# Side-chain changes in a minibinder against a DUF86 domain-containing protein

The target was a bacterial DUF86 domain-containing protein, possibly a single domain of the full chain.

Target sequence: MPNKELIKKKINKIGVYADELRPILNLKPNDILGDYMKLRTVERNFQLIVDTIIDINTHIISTENLPAPEDATETFHILGRAGILPAEFAAKFSPVAGLRNKVVHDYDDIDAGKLINDIKDGIDQFGEYAVYIDNFMNQKRAEKYLE

Starting binder, 94 residues: SNKPSRSELLDQLYILDARARVYLRELRSMGKAPEETLEELKKKIKEAKAKLEELAASGLEADSPEFQKKFEDIKKEFEDIIEELAKLIAEARQ

The two are predicted to dock like this:
Amino acid sequence: MPNKELIKKKINKIGVYADELRPILNLKPNDILGDYMKLRTVERNFQLIVDTIIDINTHIISTENLPAPEDATETFHILGRAGILPAEFAAKFSPVAGLRNKVVHDYDDIDAGKLINDIKDGIDQFGEYAVYIDNFMNQKRAEKYLE
Amino acid sequence: SNKPSRSELLDQLYILDARARVYLRELRSMGKAPEETLEELKKKIKEAKAKLEELAASGLEADSPEFQKKFEDIKKEFEDIIEELAKLIAEARQ
């Protein structure tokens, strides 16, 4: 049984990190690119969000006895096949793990303007992820109490 | 203090937006609602989201009457959309 209190705390952290990003992402692109502290905040908070999501995925995979993932991207596909995330959402969202890896390991190859736009376009999907996880956790609790 | 921060208030609205979009996706997947109904609800969600983005960008203080009025209006818009979606989902399950 996944730890609901742990997952709720991690979901709240995702919310905090995303809320810090939103005002920065609403600035003109040149204002972000011209202020390396704002750009670093975007990169850091994006990494923290994705890492927190992958931690949630890994926790659920372990406590639900699902197959061990080969990498972070596969954690989304495993949850999709298990019906914990809708399969189409999991597939659409899974590239976020690859983008996070580029930010951390290959950032010299990153177009910072494109990165900002990709994060801005996807920021609302973090909220959708949280709703799907919350729905799953509520279903598991309801199943427990019916016994 | 024990008052919600500006960030916490806006997060409540972003959560409602996410819930509305998840419910709309669920309703569409059930295949029973008319396409016109789905598109109208999608438009309402987008319009409420645009108001949320405007409030978030406004610079208004969380304890100002103008922020509070806009927050409550947007919250009610989302809640009404979610209620309609929940009703339609329940009808589609019957």

The site was helical, spanning target residues I11 to R22 and D124 to N135. The binder approached it mainly through its first helix, where all mutations lay unless noted. Every structure and binding outcome here came from computation rather than experiment.

## Step 1

Changing A to N at position 18 and E to L at position 53 was expected to reduce affinity. Binder A18 had rested against target G127 and E128, while E53, in the second helix, only grazed target N26. The variant could not be placed reliably. Asparagine may have crowded a close approach between helices, though its effect was not isolated. The starting sequence remained the working design.

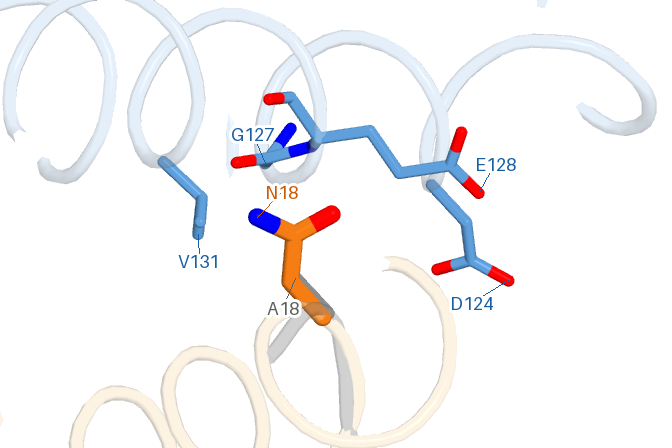
A to N at position 18, overlaid on the earlier pose near target G127 and E128, with the old side chain gray, the new one orange and target residues blue. The close-ups each come from a single predicted structure, whose polar contacts are dashed; some don't hold up in repeat predictions, and the text doesn't count them.

## Step 2

R to K at position 19, with R to M at position 25, left predicted affinity essentially unchanged. Lysine brushed target V131 as arginine had. Methionine gave up a salt bridge to target E128 and a hydrogen bond to Y132, merely skimming that tyrosine. The contacts did not explain why this cost so little. Neither mutation was kept.

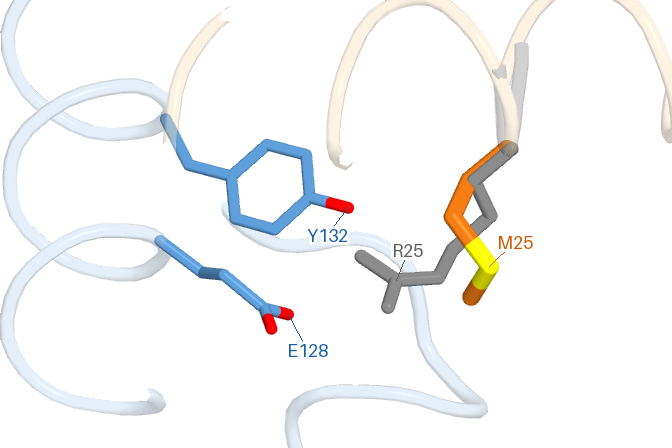
R to M at position 25, beside target E128 and Y132.

## Step 3

S to H at position 7 and A to H at position 18 gave a poorer predicted binder. Binder S7 had been marginally in contact with target D19, and A18 had lain against G127 and E128. No dependable pose emerged. An imidazole ring may not have fitted where a methyl group had sat, and the pair was dropped.

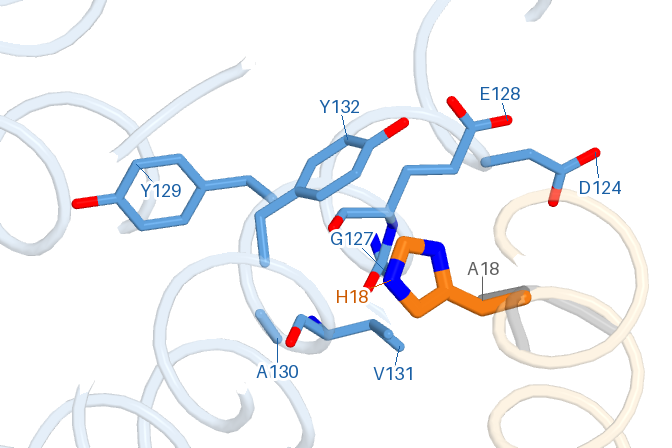
A to H at position 18, overlaid on the earlier pose near target G127, E128 and V131.

## Step 4

D to R at position 11, together with Y to R at position 14, was expected to enhance affinity greatly. Binder D11 had placed a negative charge near target D19, whereas R11 formed a salt bridge with it and packed against G15 and D19. R14 leaned on target R22 as tyrosine had, despite their like charges. Binder R21 lost its hydrogen bond to the backbone of target D124. Turning repulsion into attraction at position 11 was a plausible explanation, but the mutations were not separated. Both entered the working design.

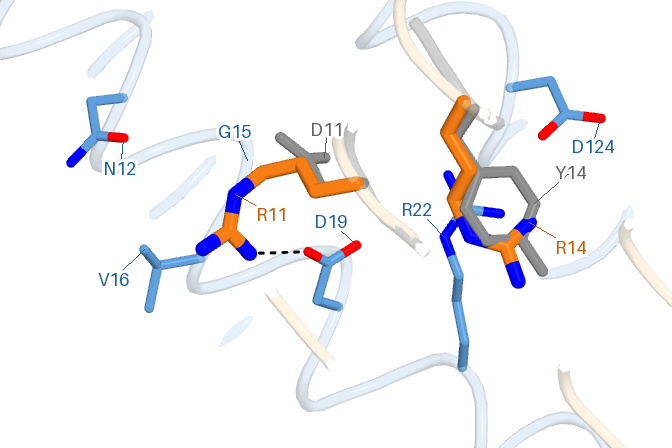
D to R at position 11 and Y to R at position 14, with target G15, D19 and R22.

## Step 5

The variant with A to V at position 18 and R to Y at position 25 ranked far lower. Its position on the target was uncertain. Branched valine may have been too bulky against target G127, and tyrosine could not reproduce the salt bridge from binder R25 to target E128. The working design stood.

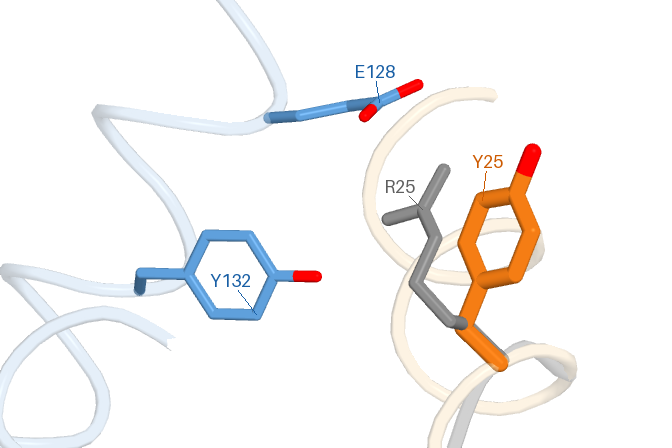
R to Y at position 25, overlaid on the earlier pose beside target E128 and Y132.

## Step 6

R to E at position 11 and R to Y at position 19 were predicted to destabilize the complex severely. No convincing pose was found. Glutamate replaced the salt-bridge partner of target D19 with a like charge, probably restoring repulsion. Binder R19 had scarcely reached target V131, although a penalty from tyrosine could not be excluded. Both arginines stayed.

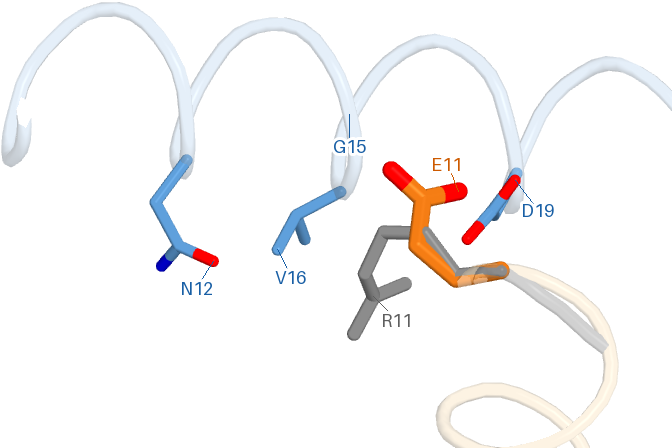
R to E at position 11, overlaid on the earlier pose near target G15 and D19.

## Step 7

Combining R to Y at position 14 with A to H at position 18 was computed to be highly unfavorable. The variant had no well-defined placement. Tyrosine had been compatible with packing on target R22 in the starting design, so histidine crowding target G127 seemed the likelier cause of the lost pose. Neither was retained.

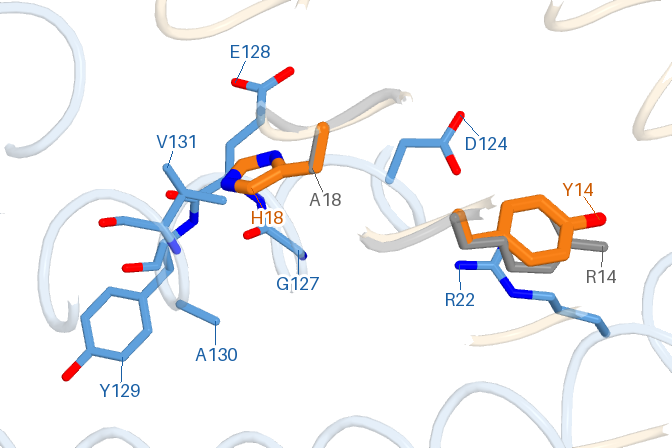
R to Y at position 14 and A to H at position 18, overlaid on the earlier pose near target R22 and G127.

## Step 8

R to W at position 11, with K to E at position 42, produced a much better predicted binder. The salt bridge to target D19 disappeared and the pose shifted. Tryptophan packed against target I11, I14, G15 and G127 and hydrogen-bonded to the I11 backbone. Binder S7 now touched target V16 and D19, hydrogen-bonding to the latter.

Glycines leave room on a helix surface, so the flat indole probably filled a shallow hollow bordered by isoleucines. Position 42, in the second helix, made no persistent target contact with either residue, though an indirect contribution remained possible. This variant became the working design.

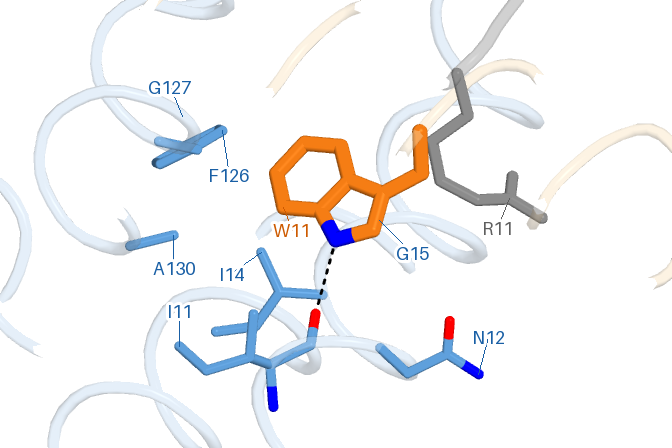
R to W at position 11, among target I11, I14, G15 and G127.

## Step 9

R to K at position 14 and R to F at position 19 were expected to reduce affinity sharply. The variant's pose was unreliable. In the working design, binder R19 now packed against target V131, formed a salt bridge with D134 and hydrogen-bonded to N135. Phenylalanine could supply neither polar interaction. Lysine kept the charge beside target R22 but lacked arginine's flat, stackable end. Both mutations were discarded.

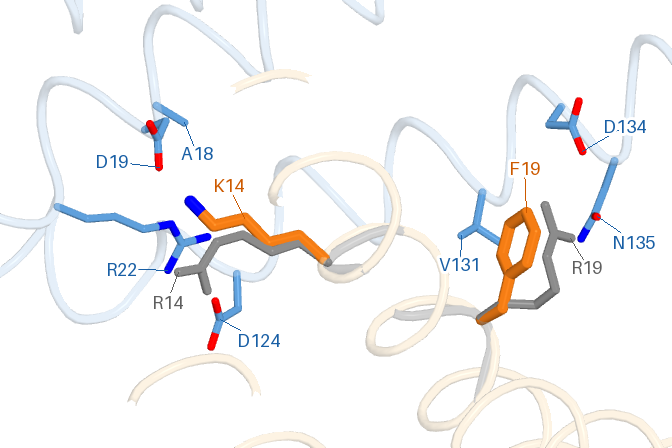
R to K at position 14 and R to F at position 19, overlaid on the earlier pose near target R22, D134 and N135.

## Step 10

With E to D at position 8 and E to Q at position 53, the design ranked lower. Binder E8 had packed against and hydrogen-bonded to target N12; aspartate, one methylene shorter, apparently could not reach. Q53 lost a faint contact with target R22. Binder S7 also left target V16, and W11 lost its hydrogen bond to the target backbone. The glutamates were retained.

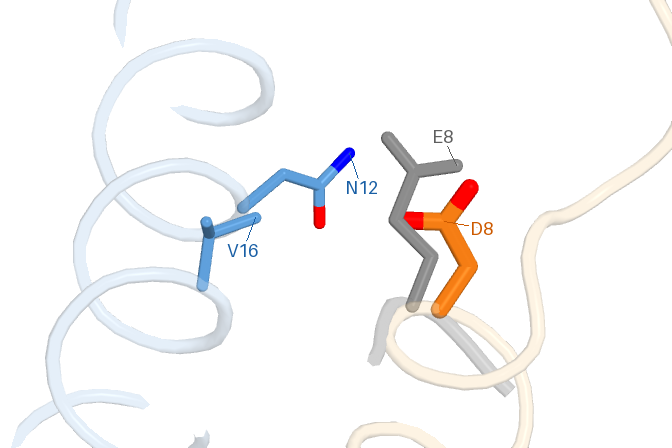
E to D at position 8, near target N12 and V16.

## Step 11

L to F at position 10 and E to G at position 53 were computed to be roughly neutral. Phenylalanine, like leucine, only grazed target D19, and glycine made no lasting contact. Binder W11 exchanged packing against target I14 for A130. Both mutated positions appeared peripheral, and the working design was unchanged.

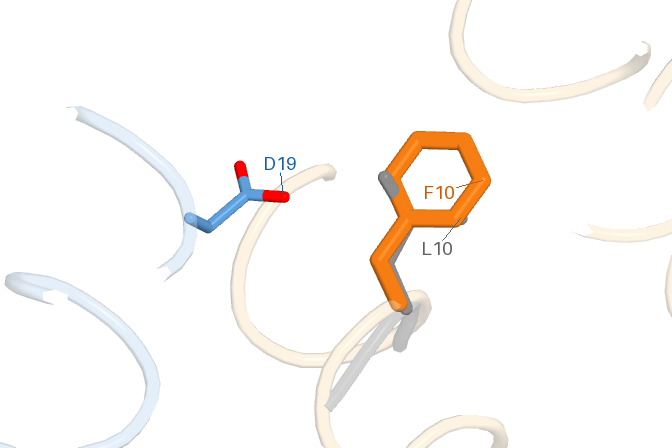
L to F at position 10, beside target D19.

## Step 12

A far poorer predicted binder resulted from E to H at position 8 and R to F at position 19. No trustworthy pose was obtained. The pair removed the side chains that bonded to target N12, D134 and N135. Phenylalanine at 19 had now twice accompanied a lost pose, suggesting a need for polarity there, although it was never tested alone. The pair was set aside.

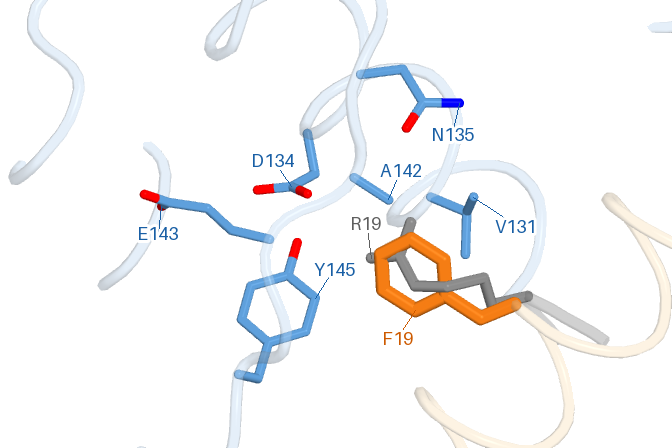
R to F at position 19, near target V131, D134 and N135.

## Step 13

R to Q at position 14 and A to I at position 18 were predicted to destabilize the complex strongly. Yet glutamine replaced a like-charge pairing with a hydrogen bond to target R22, and isoleucine added V131 to its contacts with G127 and E128. Binder R21 switched its salt bridge from target E128 to D124. These contacts did not readily explain the decline, though isoleucine may have wedged the helices apart. Neither mutation was adopted.

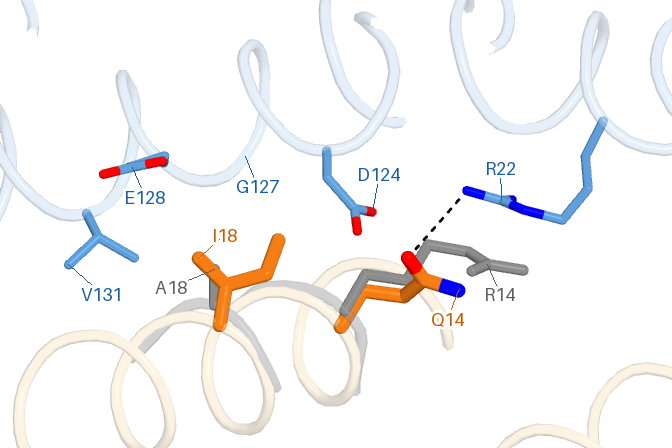
R to Q at position 14 and A to I at position 18, with target R22, G127, E128 and V131.

## Step 14

R to V at position 25 and K to G at position 49 ranked much lower. Neither new residue held a target contact. Binder R25's bonds to target E128 and Y132 vanished, as did the salt bridge from K49, in the second helix, to target D124. W11 gained packing against target F126. Since methionine at 25 had been tolerated in an earlier design, losing K49 may have mattered considerably, and glycine could also have loosened its helix. Both original residues stayed.

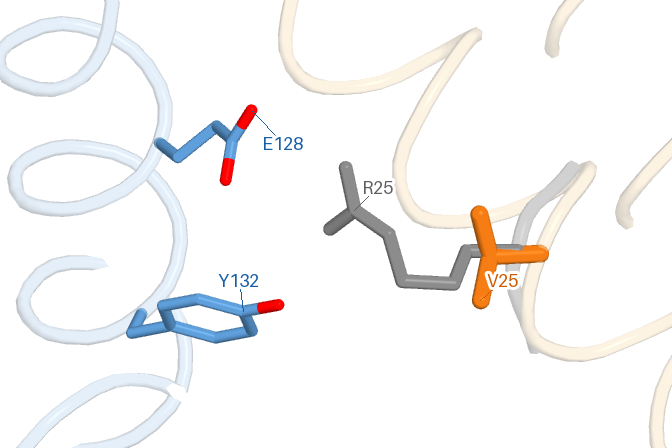
R to V at position 25, beside target E128 and Y132.

## Step 15

W to D at position 11 and R to Y at position 14 were computed to be very unfavorable. Both restored starting residues. Aspartate kept packing against target G15 and made a backbone hydrogen bond with D19, but brought like charges together and abandoned I11, I14 and G127. Tyrosine lay against target D19 and R22. Binder S7 lost its contacts, and K49 approached the like-charged target R22. Evidently E42 could not sustain the predicted gain alone, and the reversions were not kept.

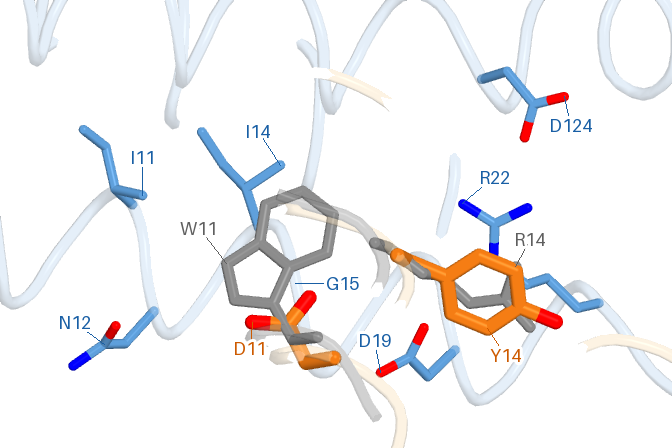
W to D at position 11 and R to Y at position 14, with target I11, G15, D19 and R22.

## Step 16

S to L at position 7 and R to H at position 19 were expected to reduce affinity substantially. Leucine still touched target D19 but lost serine's hydrogen bond and its contact with V16. Histidine, shorter and mostly uncharged, only brushed target V131 and made no bonds to D134 or N135. Binder W11 lost its hydrogen bond and its packing against target I14. A new salt bridge from binder R14 to target D19 apparently did not compensate, and the working design stood.

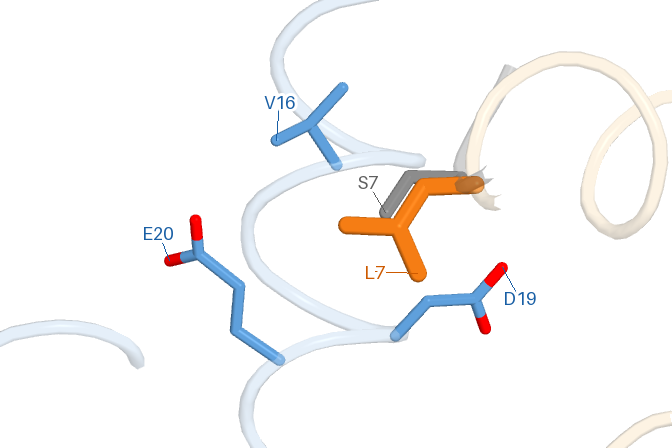
S to L at position 7, near target V16 and D19.

## The resulting design and the target's preferences

The best design was that of step 8, carrying D to W at position 11, Y to R at position 14 and K to E at position 42. It had a confidently modelled interface and ranked far above the start.

Final sequence: SNKPSRSELLWQLRILDARARVYLRELRSMGKAPEETLEELEKKIKEAKAKLEELAASGLEADSPEFQKKFEDIKKEFEDIIEELAKLIAEARQ

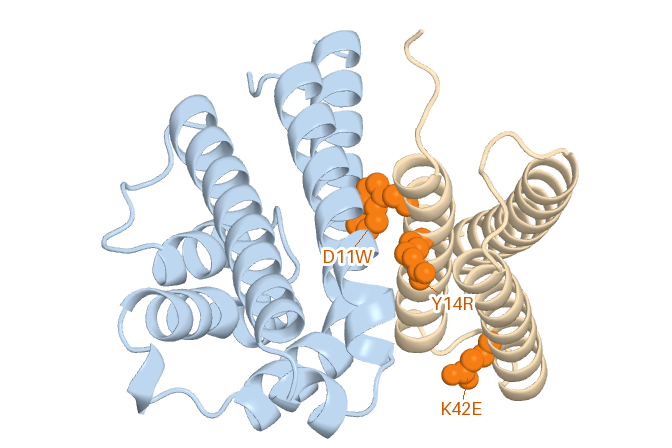
The whole final complex, with the target pale blue, the binder pale orange and side chains differing from the start as orange spheres.

Because mutations came in pairs, individual preferences were inferred. The predictions favored tryptophan at binder position 11, covering target I11, I14, G15 and G127, and alanine at 18, close against G127 and E128. Binder V22 provided further packing against target E128, V131 and Y132, but was never varied.

Around this core, the predictions favored polar side chains of suitable reach: binder S7 for target D19, E8 for N12, and R19 for D134 and N135. Binder R21 and R25 paired with target E128, and K49 with D124. Arginine at 14 accompanied the best designs despite facing target R22.

The predictions argued against acidic residues at 11, anything tried that was larger than alanine at 18, aromatic replacements at 19, a shorter acid at 8, and removing the charges at 25 and 49 together.